Client: What is the target, and where does the binder sit?

Consultant: It is a DUF86 domain-containing protein from Candidatus Hakubella thermalkaliphila. The binder, a nanobody, sits on a helical face that mixes charged and hydrophobic side chains. All structures and outcomes here are model predictions, untested by experiment.

Client: The target sequence is: MAIDSQVVKARLRRLEKCLKKLTALAATKYEDFAADENLQDRAERNFQIAIECCLDIGTHIIAALNLGDILAYADVFRILGEKEILPRDFAEKIEKMAGFRNVLVHDYLEIDTKKVHHYLQQVDDFRKFAGHVLDFLEKRGEI

The starting nanobody, numbered sequentially rather than by an antibody scheme, is: QVQLQESGGGLVQAGGSLRLSCAASGNIFRDFGMGWYRQAPGKEREFVAAIDYNGDTEYADSVKGRFTISRDNAKNTVYLQMNSLKPEDTAVYYCASILGIYWGQGTQVTVSS

This is the structural model for those sequences.
């Protein structure tokens, strides 16, 4: 089964839009961020969507190349690391970031605004993810 | 490997014009926005102009009305037409694409008084 480059490109374009918003939010001082629910909501939504774009891309690659079974979101990044599509230490890092997003969605009664702002300072990791994926696909002639 | 390469820089007198080109070595760039940035000595890199996947454009206030970004997907190339150049436009100009992952090497533009 072949990789559908249009699936990957569409997610990357959506991720690009999210990164623009997240980068602007990351420039906000924590005190201003903590005092403004609109900034918090925007950050949480765009962070969630950015992670979902990475998951969708990873899931597509794993399925198209039959690289393993996906039972949970963590399997996506683990498999990409095991197959050296991502460096292993980076795969572990982005897996933790994705796990925090799941806490925001499922356990949000106690949302930790400090942690949201912390992960805003790491939005370059989404560029790193995209770069590793694009490098992998380019070397295979898929993109 | 996918790459971006700028050309068209040089020395020009104030009030003159230059056209920068950025050639992309891969069809993937046609599916994304492309943009121009510049960096003067001792300053941070700043946004100049962008053109998105649909052809919609955006400009920094300092260049509106003087610079025009365009793209030719058949040639896999983006252009920056720079008119009414000022000494303040002197910088290395970089093209970038795909979330800012890919950057060209830069081309020097020098505007003399």
């Amino acid at each position: 089964m072949a990789i559908d480059s249009q699936v990957v490109k569409a997610r990357l374009r959506r991720l690009e839009k999210c990164l623009k918003k997240l980068t602007a939010l990351a420039a906000t001082k924590y005190e201003d961020f903590a005092a403004d629910e609109n900034l918090q909501d925007r950050a949480e939504r765009n962070f969630q969507i950015a992670i979902e774009c990475c998951l969708d891309i990873g899931t597509h690659i794993i399925a198209a190349l039959n690289l393993g079974d996906i039972l949970a979101y963590a399997d996506v990044f683990r498999i990409l690391g095991e197959k050296e599509i991502l460096p292993r230490d980076f795969a572990e890092k982005i897996e933790k970031m994705a796990g925090f997003r799941n806490v925001l969605v499922h356990d949000y009664l106690e949302i930790d605004t400090k942690k949201v702002h912390h992960y805003l300072q790491q939005v370059d990791d989404f560029r790193k993810f995209a770069g590793h994926v694009l490098d992998f696909l380019e070397k295979r002639g898929e993109i | 490997q996918v790459q971006l390469q700028e050309s068209g820089g040089g020395l020009v007198q104030a009030g003159g014009s230059l056209r920068l080109s950025c050639a992309a070595s891969g069809n993937i760039f046609r599916d994304f926005g492309m943009g121009w940035y510049r960096q003067a000595p001792g300053k941070e890199r700043e946004f100049v102009a962008a053109i998105d996947y649909n052809g919609d454009t955006e400009y920094a206030d300092s260049v509106k009305g003087r610079f025009t970004i365009s793209r030719d997907n058949a040639k896999n190339t983006v252009y920056l037409q720079m008119n009414s150049l000022k000494p303040e436009d002197t910088a290395v100009y970089y093209c970038a694409s795909i979330l800012g992952i890919y950057w060209g090497q830069g081309t020097q533009v020098t505007v003399s008084s």

How does L99N compare with this starting design, our first incumbent?

Consultant: It probably underperforms by a wide margin. In the binder's CDR3, Leu99 lies against the target's Leu15, Glu16 and Leu19. With asparagine, no reliable pose emerges, suggesting that a polar amide suits this greasy patch poorly.

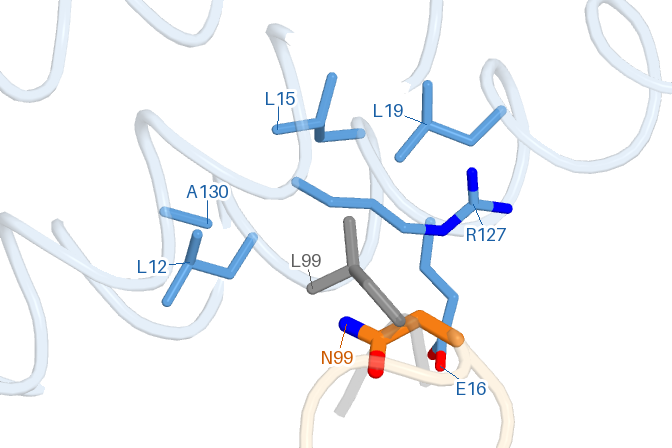
L99N on the earlier pose near target Leu15, Glu16 and Leu19, with the old side chain gray, the new orange and target residues blue. Throughout, dashed lines are the polar contacts of just the one model drawn; some don't hold up in repeat predictions, and the text doesn't count them.

Client: What does D31W do to binding?

Consultant: It is predicted to impair it severely. Asp31 in CDR1 forms a salt bridge with target Lys9 and a backbone hydrogen bond to Arg13. Tryptophan leaves the placement uncertain, perhaps because it removes the charge and adds bulk.

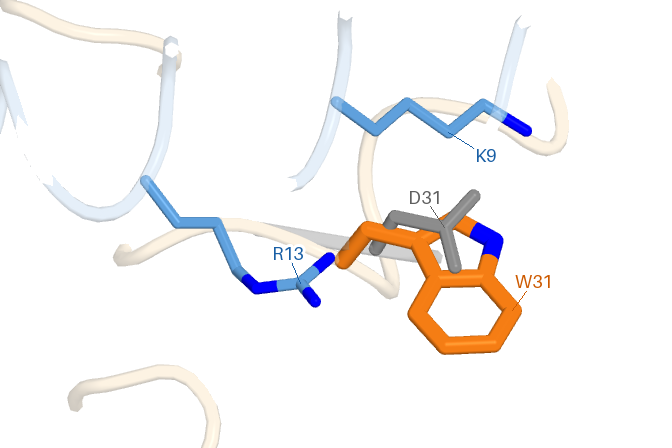
D31W beside target Lys9 and Arg13.

Client: Any binding penalty from M34F?

Consultant: None; it's a predicted bonus, and this design becomes the incumbent. Neither side chain at this CDR1 position keeps contact with the target, so the effect seems indirect. The pose shifts: framework Tyr37 hydrogen-bonds to target Arg127 and Phe47 settles against Thr23 and Ala24, while binder Phe32 leaves Arg13 and Leu99 loses its backbone bond to Arg127.

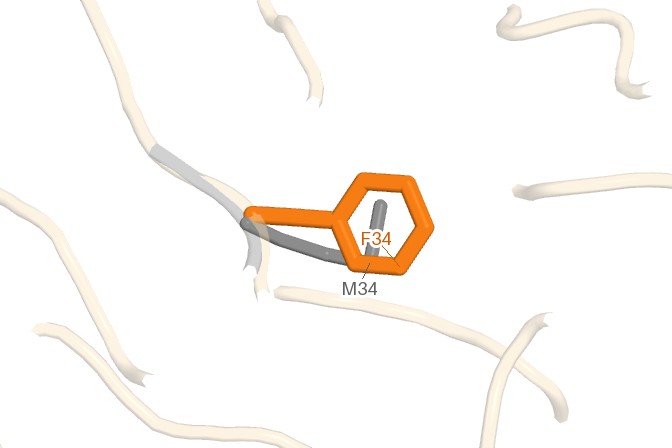
M34F, with the old binder overlaid on the new pose and no target residue near enough to draw.

Client: How does binding shift, if at all, with L99T?

Consultant: Downward, in the prediction. Leu99 now reaches target Leu12, Leu15, Glu16 and Ala130, whereas threonine keeps only Ala130. It is probably too short and polar to fill that space.

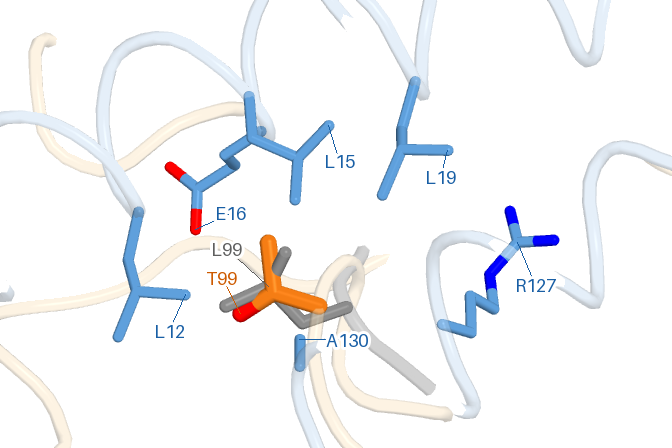
L99T among target Leu12, Leu15, Glu16 and Ala130.

Client: Would D52G with N54T hurt how the binder sticks?

Consultant: Yes, it's predicted to hurt badly. In CDR2, Asp52 pairs with target Lys17 and Lys20, and Asn54 grazes Lys17. Neither replacement holds a contact, and the pose moves, undoing the binder's Tyr37 and Phe47 contacts. The lost charge is a plausible cause, but the two mutations aren't separated.

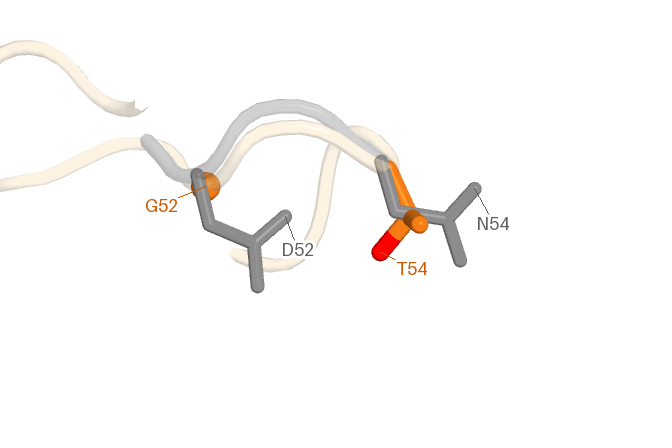
D52G and N54T, with the old binder overlaid on the new pose and no target residue near enough to draw.

Client: How does Y53T measure up against the incumbent?

Consultant: It probably matches it, so the incumbent stays. Threonine at this CDR2 position gives up tyrosine's contact with target Lys17 but keeps Arg13 and the backbone hydrogen bond to Glu16. Binder Asp31 also lets go of Arg13. The aromatic ring appears dispensable.

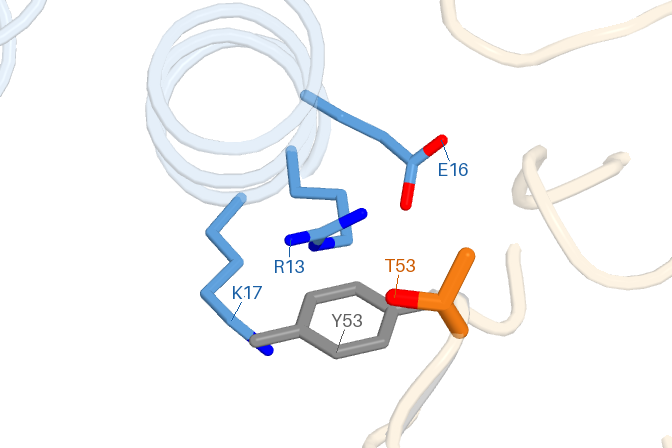
Y53T near target Arg13, Glu16 and Lys17.

Client: What do L99E and I101P do together?

Consultant: They are expected to impair binding. Glu99 hydrogen-bonds to the backbone of target Glu16, but brings like charges together and loses Leu15 and Ala130. Also in CDR3, Ile101 covers target Ala130, Gly131 and Leu134, while proline keeps only Gly131. Either change could be responsible.

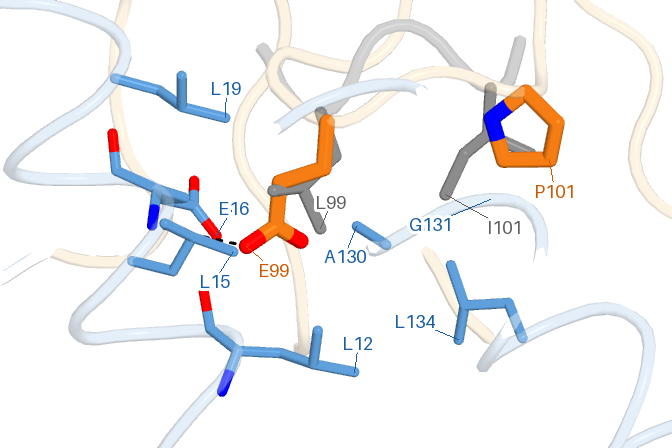
L99E and I101P near target Leu15, Glu16, Ala130, Gly131 and Leu134.

Client: Does N54D carry a penalty?

Consultant: No, a predicted gain, making it the new incumbent. Where asparagine only brushes target Lys17, aspartate rests against it and forms a salt bridge. Adding charge with little change in shape apparently outweighs the loss of binder Glu58's bridge to Lys20.

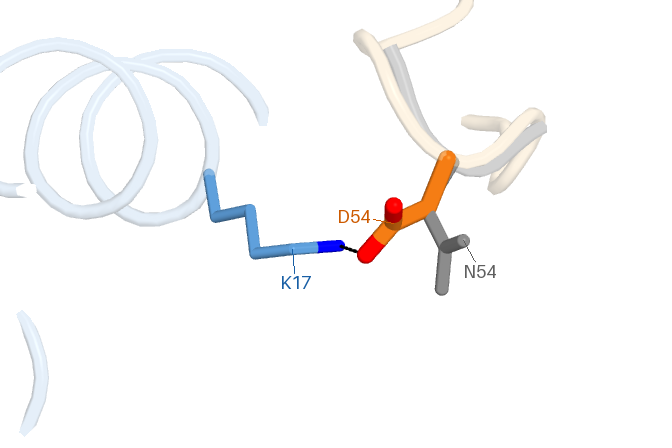
N54D beside target Lys17.

Client: Which way does binding move with D52S and Y53M?

Consultant: The model moves it sharply downward. Ser52 loses aspartate's bridges to target Lys17 and Lys20, and Met53 keeps Arg13 but drops the backbone bond to Glu16. Binder Asp54 also parts from Lys17. This again implicates Asp52, without isolating it.

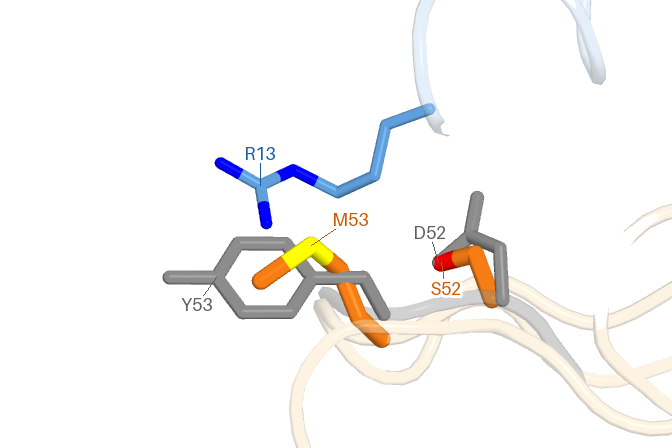
D52S and Y53M near target Arg13, with the old binder overlaid on the new pose.

Client: Would D56S hurt?

Consultant: Yes, heavily, by prediction. Asp56 in CDR2 makes another salt bridge to target Lys17, and serine makes no lasting contact. The binder repositions, losing its Tyr37 and Phe47 contacts and bringing Asp52 near the like-charged target Glu16. This acid seems to help hold the whole pose.

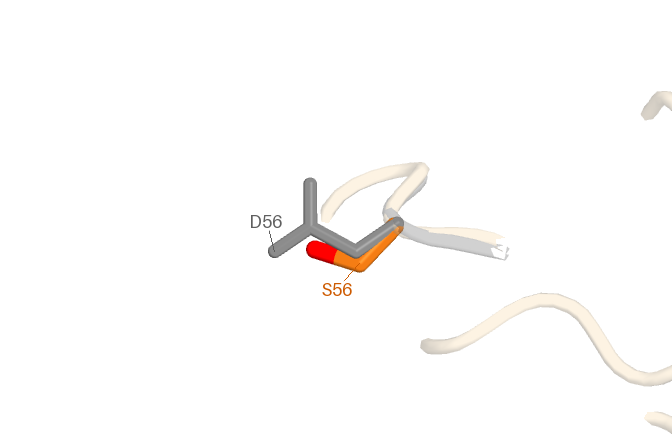
D56S, with the old binder overlaid on the new pose and no target residue near enough to draw.

Client: How does F32I combined with D56S compare?

Consultant: It probably falls far below the incumbent. In the incumbent, CDR1's Phe32 contacts target Leu12 and Asp56 pairs with Lys17; the variant has no dependable pose. Since D56S alone is already so costly, this says little about isoleucine.

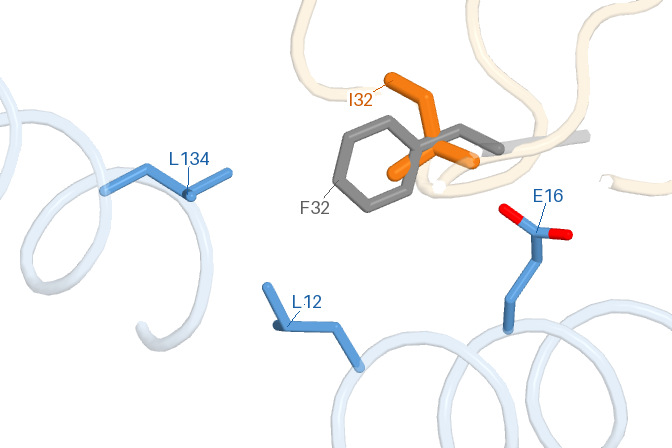
F32I near target Leu12, Glu16 and Leu134.

Client: What is the effect of F32Y with Y53T?

Consultant: The pair is predicted to enhance binding and becomes the incumbent. Tyr32 trades contact with target Leu12 for light touches on Glu16 and Leu134. Thr53 keeps the backbone bond to Glu16, while both it and binder Asp31 release Arg13. These contacts don't explain the gain. Y53T alone is about neutral on an earlier design, which hints at Tyr32, but the background differs.

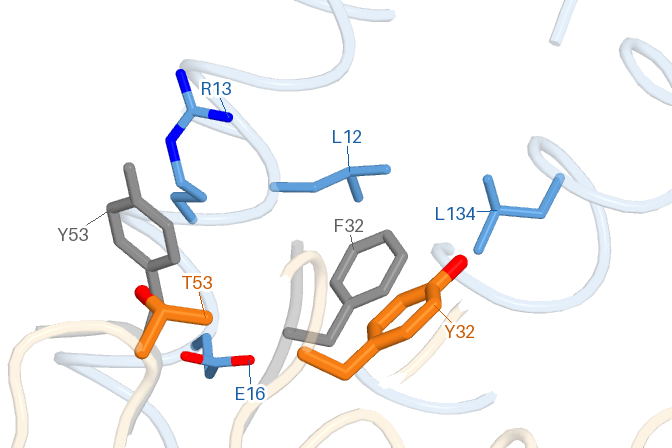
F32Y and Y53T near target Leu12, Arg13, Glu16 and Leu134.

Client: Any cost to G33T?

Consultant: Yes, a large predicted penalty. Threonine retains this CDR1 glycine's backbone bond to target Glu16 and adds contact with Lys20. Despite new salt bridges elsewhere, binder Asp56 loses Lys17, Leu99 loses Leu12 and Ile101 loses Leu134. A side chain here may nudge the loops out of place.

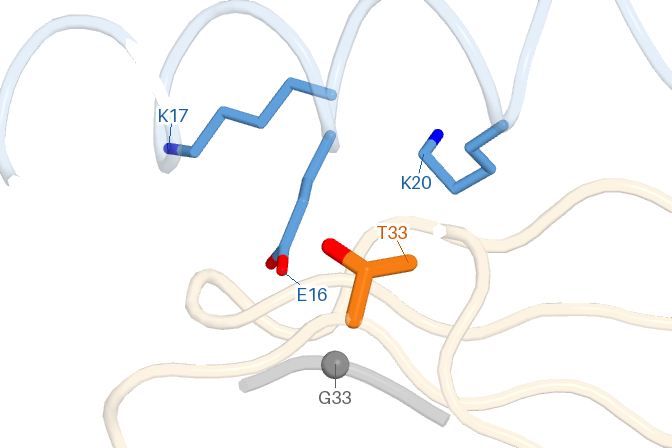
G33T near target Glu16, Lys17 and Lys20.

Client: Does binding shift with I98N?

Consultant: It is computed to shift downward. Ile98 in CDR3 lies across target Glu16, Leu19 and Lys20, with a backbone bond to Arg127. Asparagine keeps that bond and adds one to Glu16, but loses Leu19 and Lys20, and binder Asp56 leaves Lys17. The hydrogen bond seems a poor trade for hydrophobic contact.

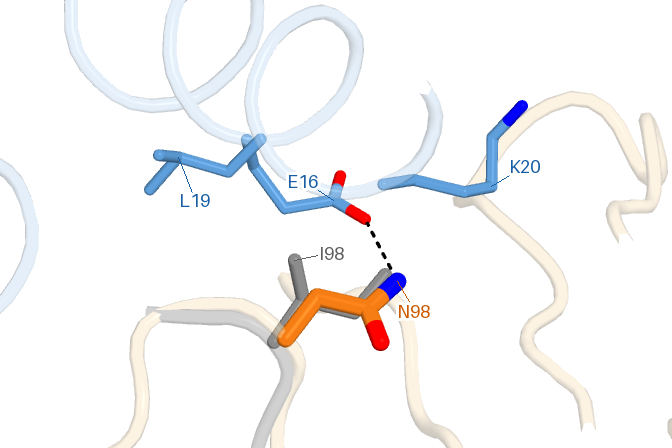
I98N beside target Glu16, Leu19 and Lys20.

Client: Would Y32G with L99V weaken the grip?

Consultant: Yes, it's predicted to hurt greatly. Gly32 only skims target Glu16, and Val99 keeps Leu15 and Glu16 but misses Leu12 and Ala130. Binder Tyr37 also loses Arg127. Both side chains shrink, so the blame can't be divided.

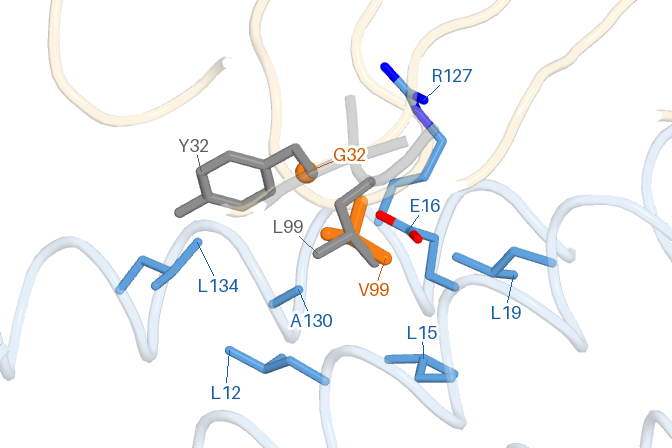
Y32G and L99V near target Leu12, Leu15, Glu16, Ala130 and Leu134.

Client: How does I98Q fare against the incumbent?

Consultant: It probably does far worse. Glutamine retains target Glu16, Lys20 and the backbone bond to Arg127, but not Leu19, and neighboring binder Leu99 slips off Leu12 and Leu15. A polar group here seems to unsettle the hydrophobic contacts next door too.

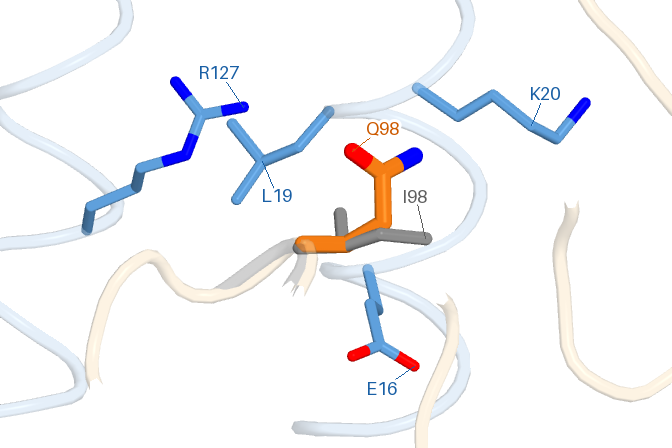
I98Q near target Glu16, Leu19, Lys20 and Arg127.

Client: What does I98R do to binding?

Consultant: It is predicted to impair it drastically, leaving no trustworthy pose. Arginine would put a long, positive side chain where isoleucine covers target Leu19, close to the positive Lys20 and Arg127. Like both amides, it probably cannot replace that nonpolar surface.

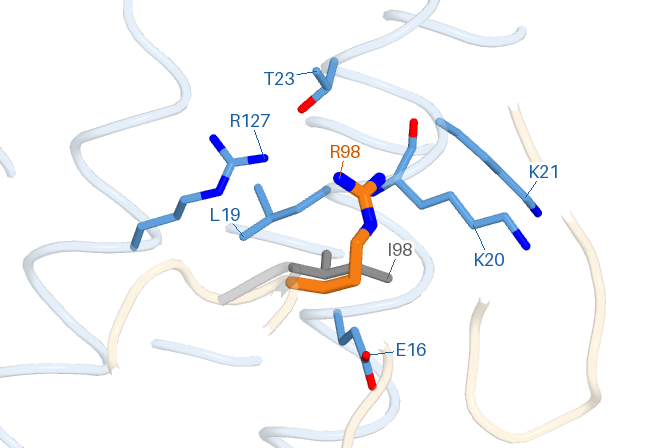
I98R near target Glu16, Leu19, Lys20 and Arg127.

Client: Which design is best overall?

Consultant: The one carrying F32Y, M34F, Y53T and N54D. It is predicted to bind far better than the start, with a confidently modelled interface.

Its sequence is: QVQLQESGGGLVQAGGSLRLSCAASGNIFRDYGFGWYRQAPGKEREFVAAIDTDGDTEYADSVKGRFTISRDNAKNTVYLQMNSLKPEDTAVYYCASILGIYWGQGTQVTVSS

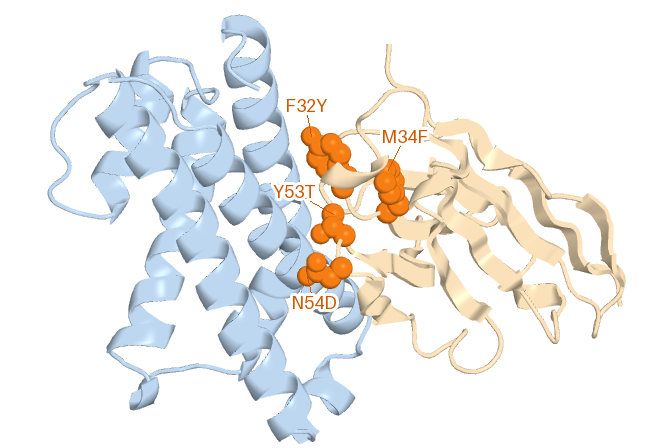
The final complex, with the target pale blue, the binder pale orange and side chains that differ from the start as orange spheres.

Client: So what does this target want from a binder?

Consultant: The predictions favor acids facing its lysines and hydrophobic side chains covering its leucines. In CDR2, Asp52, Asp54 and Asp56 converge on target Lys17, with Asp52 also reaching Lys20, while Glu58 pairs with Arg42. In CDR3, Ile98 covers target Leu19, Leu99 fills the space among Leu12, Leu15 and Ala130, and Ile101 meets Leu134.

Framework Tyr37 bonds to target Arg127, and Phe47 rests on Thr23 and Ala24, in a pose that Phe34 seems to support indirectly. The binder's Gly33 and Thr53 hold target Glu16 through backbone bonds, and the best design has tyrosine at 32.

The predictions argue against removing the CDR2 aspartates, putting polar or charged residues at 98 or 99, crowding position 33, or placing tryptophan at 31. A new contact is seldom worth having if it displaces the Lys17 salt bridges or the hydrophobic packing.